User: The target is ribosome recycling factor from Vibrio, possibly just one domain of it. How does this antibody Fv sit on it?

Target: MSKNKISIPLPSLIHRIGGENAKCAKSIALQHQAELKRIRRSRNWQVTADFENLRAFSAALVEIDHETYQFIIKKIDERVEALRELHLPLSDQLSALILANPNITLNELMEKTNCTLAQARTARFEADVI

Starting design: VH: EVQLLESGGGLVRPGGSLRLSCAASEFISNFLGLVWVRQAPGKGLEWVSAIDSDGGSTYYADSVKSRFTISRDNSKNTLYLQMNSLRAEDTAVYYCARDVSLFTLSLDLWGRGTLVTVSS VL: QSVLTQPPSVSAAPGQKVAVSCSGSSSNIGDGTVSWYQQLPGTAPKLLIYDNSNRPSGIPDRFSGSKSGTSATLGITGLQTGDEADYYCGTHDYSLDTGVFGGGTRLTVL

This is the structural model for those sequences.
Amino acid sequence: MSKNKISIPLPSLIHRIGGENAKCAKSIALQHQAELKRIRRSRNWQVTADFENLRAFSAALVEIDHETYQFIIKKIDERVEALRELHLPLSDQLSALILANPNITLNELMEKTNCTLAQARTARFEADVI
Amino acid sequence: EVQLLESGGGLVRPGGSLRLSCAASEFISNFLGLVWVRQAPGKGLEWVSAIDSDGGSTYYADSVKSRFTISRDNSKNTLYLQMNSLRAEDTAVYYCARDVSLFTLSLDLWGRGTLVTVSS
Amino acid sequence: QSVLTQPPSVSAAPGQKVAVSCSGSSSNIGDGTVSWYQQLPGTAPKLLIYDNSNRPSGIPDRFSGSKSGTSATLGITGLQTGDEADYYCGTHDYSLDTGVFGGGTRLTVL
């Protein structure tokens, strides 16, 4: 995983969870090396941290009050999952798909990963050799 | 992964209407945004409209506001752009794209585009 | 006129390096995060850089991004003829409440 910081937009955070809860979440974020702040002249907030710290912040919110922080938790978890897919090397993506569905076709591999036919064949061959 | 395919483009006269569709090959219900971006022939990219996945918020460029309506049907994995009162300057290839987060403009998945020509 | 300003073109020889600039304002690049797109002739754009400096899987590390103040830069080293394309920066503008793109930069590899 990259050490680069990731920013997660939290549009209209106050309307979704309230001002007191946003202030509390900001405090919790600091404990996890995450910066939760309001975008100047905007109703939008964002939280910025590296990948590991975003996951830790989300997990902490689940422990503290899942219902109250549901909006933040969902935004972080969805962004983290999407970014994991963006960072996963193509060969690992193909291997994971074959492991999860051994009957997956070459066309399905290409459709799901946007890989070439040659790349899909190589992944199938390597999975079968093992 | 999701693949995006636009359709509904074509030739239309000024003042006419078209409805563009963007079909997703599989749907992942989440907070990811969907975006229309257009590109006039020989020109750069222009952001047109966006909709978030929870159905509550829609956004429009000033150049299309009140004439275009973005919508989505999650049961059909489809994004729509209803374009009314079309003008010559709306002539472009229209792309649909997935925004990894609605306010980052991180468009990680693009369709191939569909051409809209507005001409007499 | 684009909200974000990019040079119309840049060029360099194979193996060399270039930088593509993107200039904006506090309401877009300043407050937001910058993404970069490559558009090869006749194709849809492709994401190169997100969140200012991050590369998606499959983008080689000779592509890099950075942001300082209200400006961003795409760096490309080890230029290849296949890098000839149009390059766009993009971000959210919190004043307009829309996405915005630069006007694009045509890279020629000579």
């Amino acid at each position: 995983m990259s050490k680069n910081k990731i920013s997660i937009p939290l549009p209209s955070l106050i309307h979704r969870i309230g001002g007191e809860n946003a202030k509390c979440a900001k405090s919790i974020a600091l404990q996890h090396q995450a910066e939760l702040k309001r975008i100047r002249r905007s109703r939008n907030w964002q939280v910025t941290a590296d990948f590991e710290n975003l996951r830790a912040f989300s997990a902490a919110l689940v422990e503290i009050d899942h219902e109250t922080y549901q909006f933040i938790i969902k935004k972080i978890d969805e962004r983290v999952e999407a970014l994991r897919e963006l960072h996963l090397p193509l060969s690992d993506q193909l291997s994971a798909l074959i492991l999860a569905n051994p009957n997956i076709t070459l066309n399905e591999l290409m459709e799901k990963t946007n890989c070439t036919l040659a790349q899909a064949r190589t992944a199938r061959f390597e999975a079968d050799v093992i | 992964e999701v693949q995006l395919l636009e359709s509904g483009g074509g030739l239309v006269r000024p003042g006419g209407s078209l409805r563009l569709s963007c079909a997703a090959s599989e749907f992942i219900s989440n907070f990811l945004g969907l975006v229309w971006v257009r590109q006039a022939p020989g020109k750069g990219l222009e952001w047109v409209s966006a909709i978030d996945s929870d159905g509550g918020s829609t956004y429009y460029a000033d150049s299309v506001k009140s004439r275009f309506t973005i919508s989505r049907d999650n049961s059909k994995n489809t994004l729509y752009l209803q374009m009314n009162s079309l003008r010559a300057e709306d002539t472009a290839v229209y792309y649909c794209a997935r925004d990894v987060s609605l306010f980052t403009l991180s468009l990680d998945l693009w369709g191939r585009g569909t051409l809209v020509t507005v001409s007499s | 006129q684009s909200v974000l300003t990019q040079p119309p073109s840049v060029s360099a020889a194979p193996g060399q390096k270039v930088a593509v600039s993107c200039s904006g304002s506090s309401s877009n690049i300043g407050d937001g995060t910058v993404s970069w797109y490559q558009q090869l002739p006749g194709t849809a754009p492709k994401l190169l850089i997100y969140d200012n400096s991050n590369r998606p899987s499959g983008i080689p590390d000779r592509f890099s991004g950075s942001k300082s103040g209200t400006s961003a830069t795409l760096g490309i080293t080890g230029l290849q003829t296949g890098d000839e394309a149009d390059y766009y920066c993009g971000t959210h503008d919190y004043s307009l409440d829309t996405g915005v793109f630069g006007g694009g930069t045509r890279l020629t590899v000579l």

Advisor: Everything described here, structures and outcomes alike, comes from prediction, and real binding may differ. Numbering runs sequentially along each chain.

In CDR-H3, heavy-chain Val100 lies against the target's helical Arg79 and Leu83, while Phe103 covers target Pro9 and Pro11. Light-chain Tyr50, a framework residue, rests on target Leu83, Leu86 and His87, and Asp51 forms a salt bridge with Arg79. Light-chain Asp31 and Tyr94 meet a target loop at Ile39.

User: What does heavy-chain p.Phe31Asp with light-chain p.Asp31Tyr/p.Tyr50His do?

Advisor: Predicted affinity falls. In the parent, heavy-chain Phe31 grazes target Glu78, light-chain Asp31 touches Ile39, and Tyr50 hydrogen-bonds to His87. The variant cannot be placed reliably. Acid near Glu78 or a smaller ring at 50 might hurt, but the mutations cannot be separated.

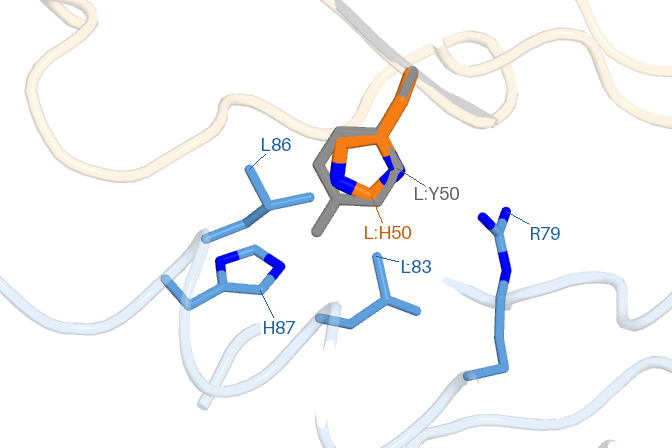
Light-chain p.Tyr50His overlaid on the parent's pose near target Leu83, Leu86 and His87, with the old side chain gray, the new orange and target residues blue. Here and below, any dashes link polar atoms that lie close in one sampled model; the text goes by what most predictions agree on, which may be fewer bonds.

User: And light-chain p.Tyr94Phe?

Advisor: It lowers predicted affinity. Tyr94 in CDR-L3 lies against target Ile39 and Asn44. Phenylalanine lacks only the hydroxyl, yet the pose becomes uncertain. The parent shows no hydrogen bond there, so the contacts leave this unexplained.

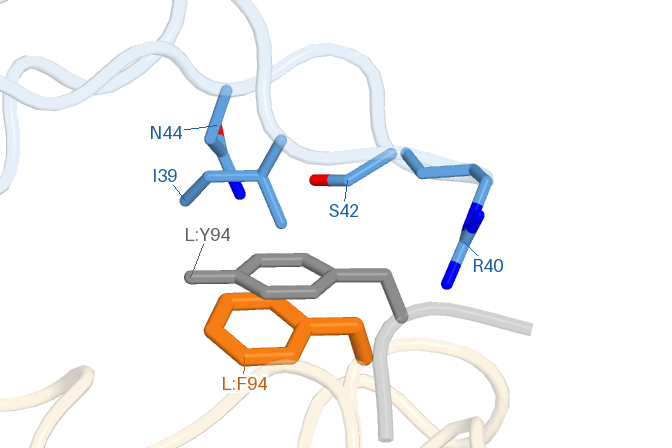
Light-chain p.Tyr94Phe beside target Ile39 and Asn44.

User: What about heavy-chain p.Phe103Tyr with light-chain p.Asp31Asn?

Advisor: Predicted affinity drops. One mutation adds a hydroxyl to the ring covering the target's prolines, and the other removes a charge beside Ile39. No dependable pose emerges, and either could be responsible.

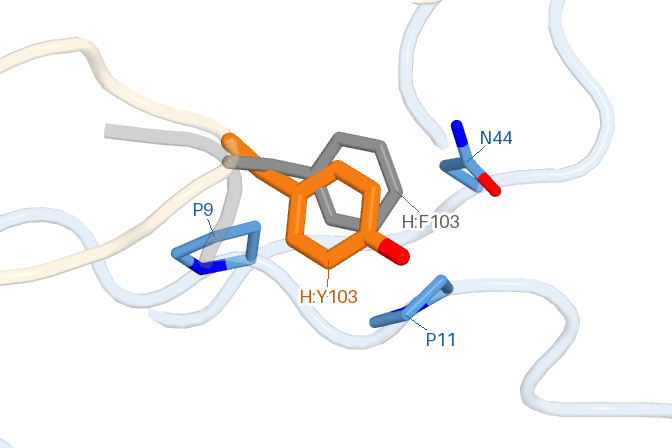
Heavy-chain p.Phe103Tyr beside target Pro9 and Pro11.

User: How does light-chain p.Tyr50Trp fare?

Advisor: Predicted affinity falls. Tyrosine offers a ring to target Leu83 and Leu86 and a hydrogen bond to His87. Tryptophan is bulkier, with its donor elsewhere, and may not fit, though its placement is unresolved.

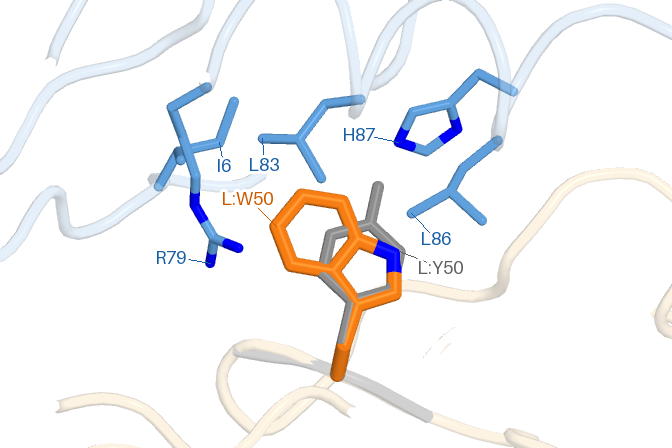
Light-chain p.Tyr50Trp overlaid on the parent's pose near target Leu83, Leu86 and His87.

User: And light-chain p.Asp51Met?

Advisor: Expected affinity goes down. Neutral methionine cannot reproduce this CDR-L2 aspartate's salt bridge with target Arg79. That is the likely cost, although the variant has no trustworthy pose.

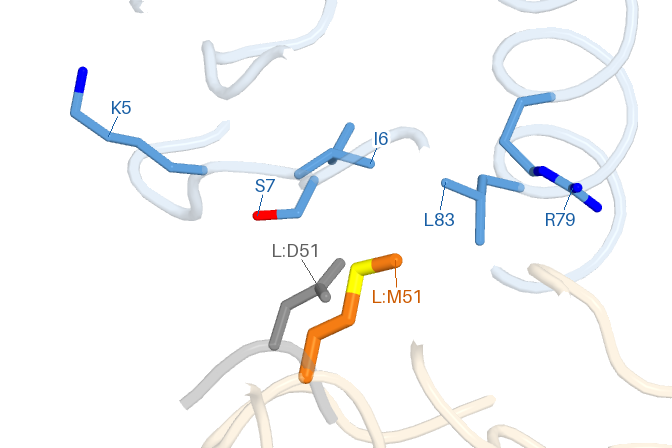
Light-chain p.Asp51Met near target Ile6, Ser7 and Arg79.

User: What happens with light-chain p.Tyr94Gln?

Advisor: Predicted affinity declines. A flexible amide replaces the ring against target Ile39 and Asn44, and the pose is unsettled. Since phenylalanine also loses ground, the site may favor ring and polar tip together.

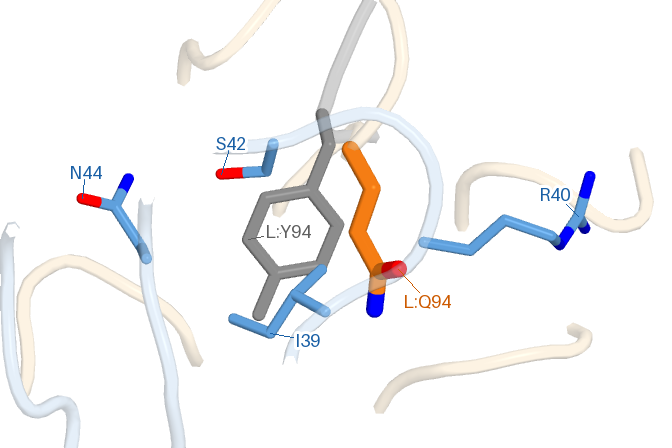
Light-chain p.Tyr94Gln beside target Ile39 and Asn44.

User: And heavy-chain p.Val100Gln?

Advisor: Predicted affinity rises sharply, and this variant becomes the parent. Valine touches target Arg79 and Leu83, whereas glutamine lies against Arg79 and Ala82 and hydrogen-bonds to Arg79. Heavy-chain Ser53 also gains hydrogen bonds to target Lys74 and Glu78. A longer side chain, unbranched near the backbone, may seat the heavy chain better along the helix.

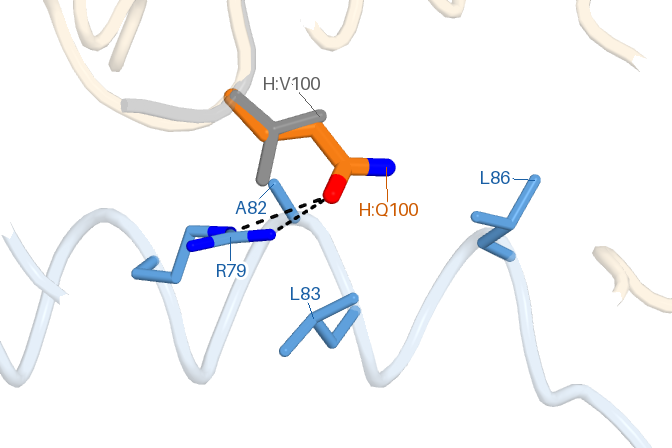
Heavy-chain p.Val100Gln near target Arg79, Ala82 and Leu83, with the old binder overlaid on the new pose.

User: From there, what does heavy-chain p.Ser57Asp/p.Gln100Leu do?

Advisor: It raises predicted affinity, so both mutations carry forward. In CDR-H2, Ser57 only brushes target Arg16, while aspartate forms a salt bridge with it. Leucine gives up glutamine's hydrogen bond but keeps Arg79 and Ala82 and reaches the nonpolar Leu86. Heavy-chain Ser101 now hydrogen-bonds to Arg79, and Asp54 pairs with target Lys74. Either mutation, or both, could supply the gain.

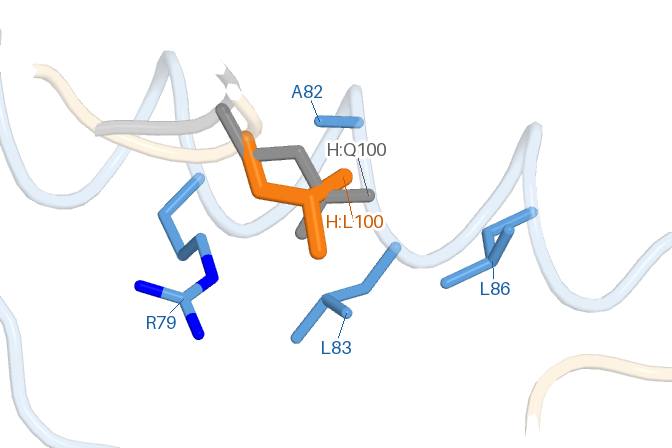
Heavy-chain p.Gln100Leu near target Arg79, Ala82 and Leu86.

User: How about heavy-chain p.Leu102Glu with light-chain p.Tyr94Glu?

Advisor: Predicted affinity falls steeply. In the parent, Leu102 skims target Pro9, and Tyr94 meets Ile39 and Asn44. None of these partners offers a positive charge, which may disfavor glutamate, but the variant has no reliable pose to check.

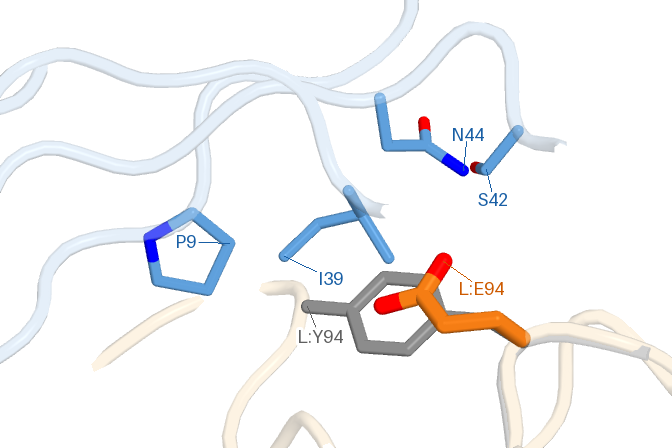
Light-chain p.Tyr94Glu overlaid on the parent's pose near target Ile39 and Asn44.

User: And heavy-chain p.Ser53Arg with light-chain p.Arg55Trp?

Advisor: There is a large fall in predicted affinity. Arg53 turns serine's hydrogen bond with target Glu78 into a salt bridge, and light-chain position 55 only grazes His87 before and after. Light-chain Ser53 and Asn54 gain hydrogen bonds to target Asn4, but heavy-chain Asp54 loses its salt bridge with Lys74. That loss may outweigh the additions, though neither mutation is isolated.

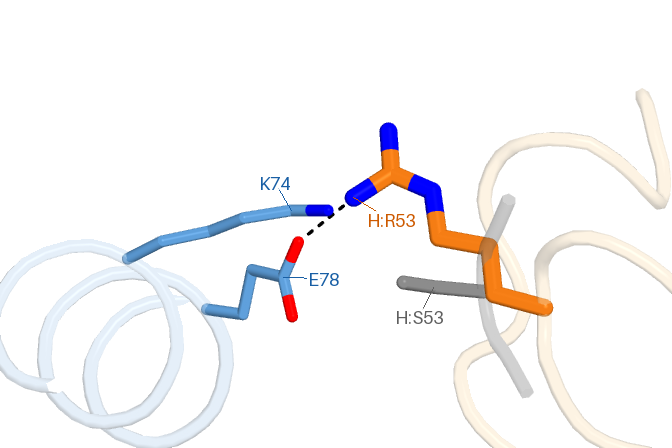
Heavy-chain p.Ser53Arg near target Lys74 and Glu78.

User: What about light-chain p.Tyr50Ser/p.Asn54Thr?

Advisor: Predicted affinity drops a long way. Serine removes the ring lying on target Leu83, Leu86 and His87, and threonine replaces an asparagine that hydrogen-bonds to the backbone of target Lys5. Both could matter, and the variant's position is uncertain.

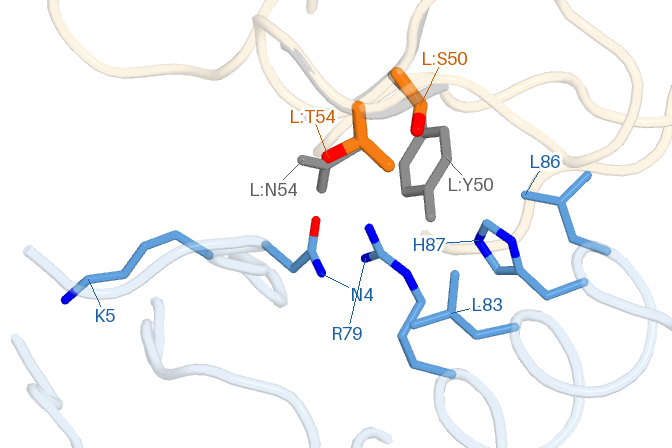
Light-chain p.Tyr50Ser/p.Asn54Thr overlaid on the parent's pose near target Lys5, Leu83, Leu86 and His87.

User: And light-chain p.Tyr50Phe?

Advisor: Predicted affinity falls heavily. The ring still contacts target Leu83, Leu86 and His87, but the hydrogen bond to His87 disappears, as does light-chain Asp51's bond to the backbone of target Ser7. This single mutation suggests that the hydroxyl helps position the surrounding loop.

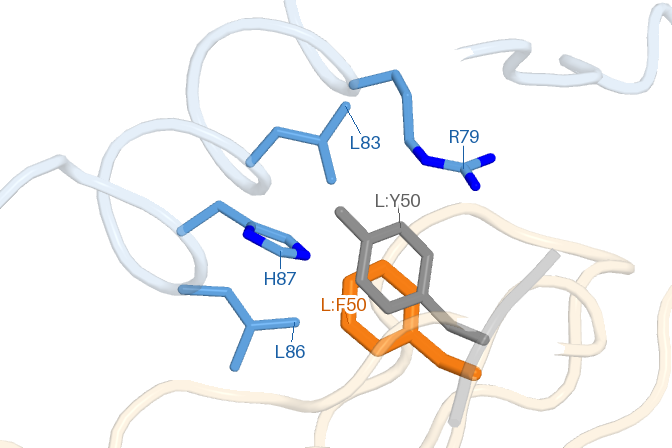
Light-chain p.Tyr50Phe near target Leu83, Leu86 and His87.

User: What does heavy-chain p.Leu100Ile do?

Advisor: Expected affinity falls. Isoleucine touches the same target Arg79, Ala82 and Leu86. Heavy-chain Asp52 and Asp54 gain salt bridges with target Arg16, but Asp108 comes near the like-charged Glu85, and light-chain Asp51 and Asn54 lose their hydrogen bonds to the target backbone. Branching next to the backbone, as in valine, may shift the fit.

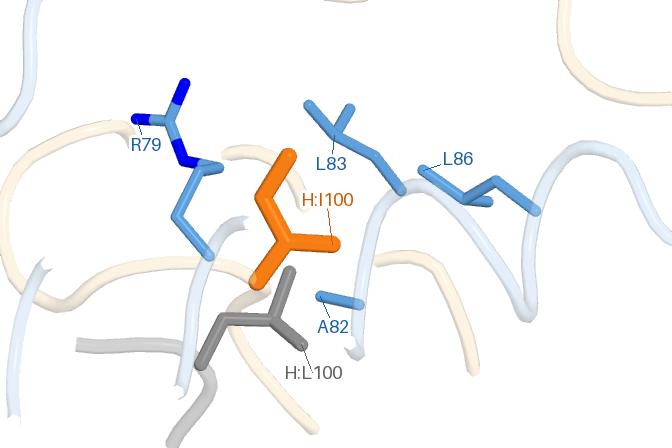
Heavy-chain p.Leu100Ile near target Arg79, Ala82 and Leu86.

User: And heavy-chain p.Asn30Lys/p.Leu32Pro/p.Gly33Ala?

Advisor: Predicted affinity rises, making this the parent. Within CDR-H1, Pro32 keeps leucine's contact with target Glu78 and adds Ala82. Positions 30 and 33 have no consistent target contact before or after. Proline and alanine may stiffen the loop, but no one mutation can take the credit.

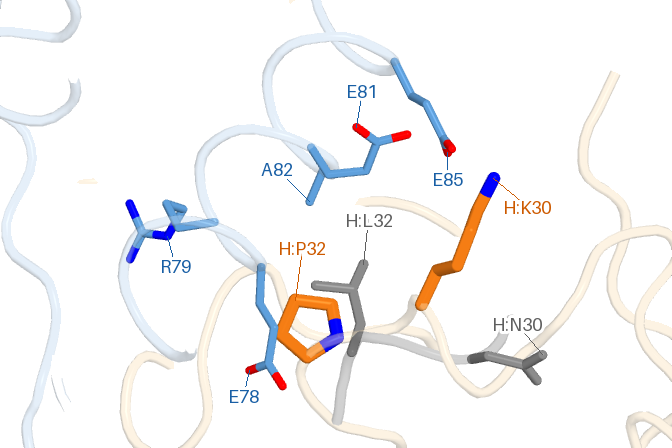
Heavy-chain p.Asn30Lys/p.Leu32Pro near target Glu78 and Ala82, with the old binder overlaid on the new pose.

User: What about heavy-chain p.Leu100Tyr/p.Phe103Tyr?

Advisor: Predicted affinity plunges. Tyrosine might crowd leucine's place against target Arg79, Ala82 and Leu86, or bring an unsuitable hydroxyl to Pro9 and Pro11. The pose is undetermined, and p.Phe103Tyr never appears alone, so the cause stays open.

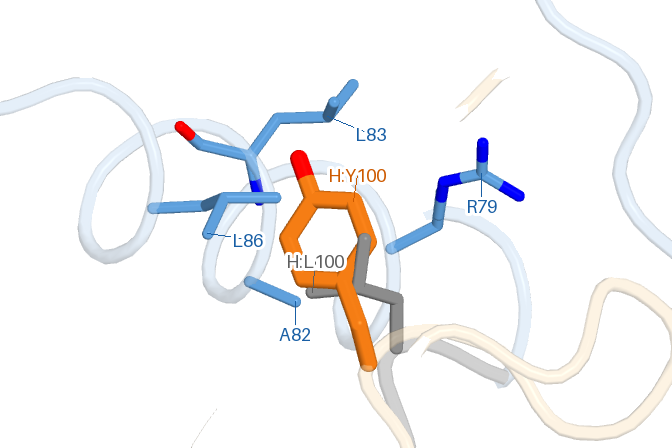
Heavy-chain p.Leu100Tyr near target Arg79, Ala82 and Leu86.

User: Which design comes out best overall?

Advisor: The one carrying heavy-chain p.Asn30Lys/p.Leu32Pro/p.Gly33Ala/p.Ser57Asp/p.Val100Leu, with the light chain unchanged. Its predicted affinity is far above the start, and its interface is modelled with confidence.

Final design: VH: EVQLLESGGGLVRPGGSLRLSCAASEFISKFPALVWVRQAPGKGLEWVSAIDSDGGDTYYADSVKSRFTISRDNSKNTLYLQMNSLRAEDTAVYYCARDLSLFTLSLDLWGRGTLVTVSS VL: QSVLTQPPSVSAAPGQKVAVSCSGSSSNIGDGTVSWYQQLPGTAPKLLIYDNSNRPSGIPDRFSGSKSGTSATLGITGLQTGDEADYYCGTHDYSLDTGVFGGGTRLTVL

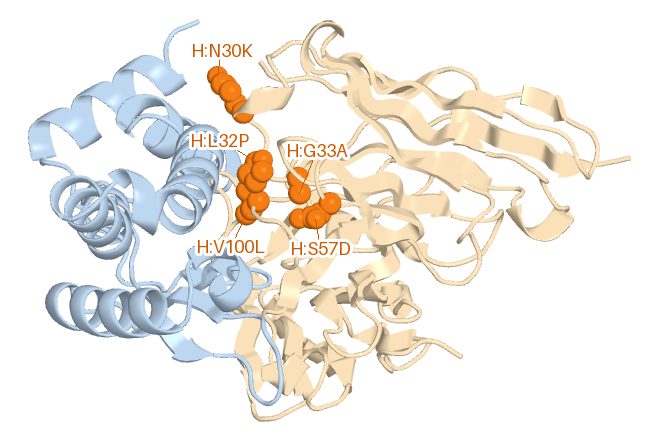
The whole final complex, with the target pale blue, the binder pale orange and side chains that differ from the start as orange spheres.

User: What does this target want from a binder?

Advisor: The predictions favor close coverage of the target's Glu78 to His87 stretch. Heavy-chain 100 suits a medium-length side chain such as leucine or glutamine, with Pro32 also meeting Ala82. Light-chain 50 favors tyrosine, providing a ring for the target's leucines and a hydroxyl for His87.

Around that core, the best model pairs charges: light-chain Asp51 with target Arg79, and heavy-chain Asp54, Asp57 and Arg98 with target Lys74, Arg16 and Glu85, respectively. Heavy-chain Phe103 covers the target's prolines, and light-chain Tyr94 holds Ile39 and Asn44.

The predictions argue against valine or isoleucine at heavy-chain 100, replacing either light-chain tyrosine, and removing the charge at light-chain 51. They also warn against judging a new salt bridge without checking what is lost elsewhere.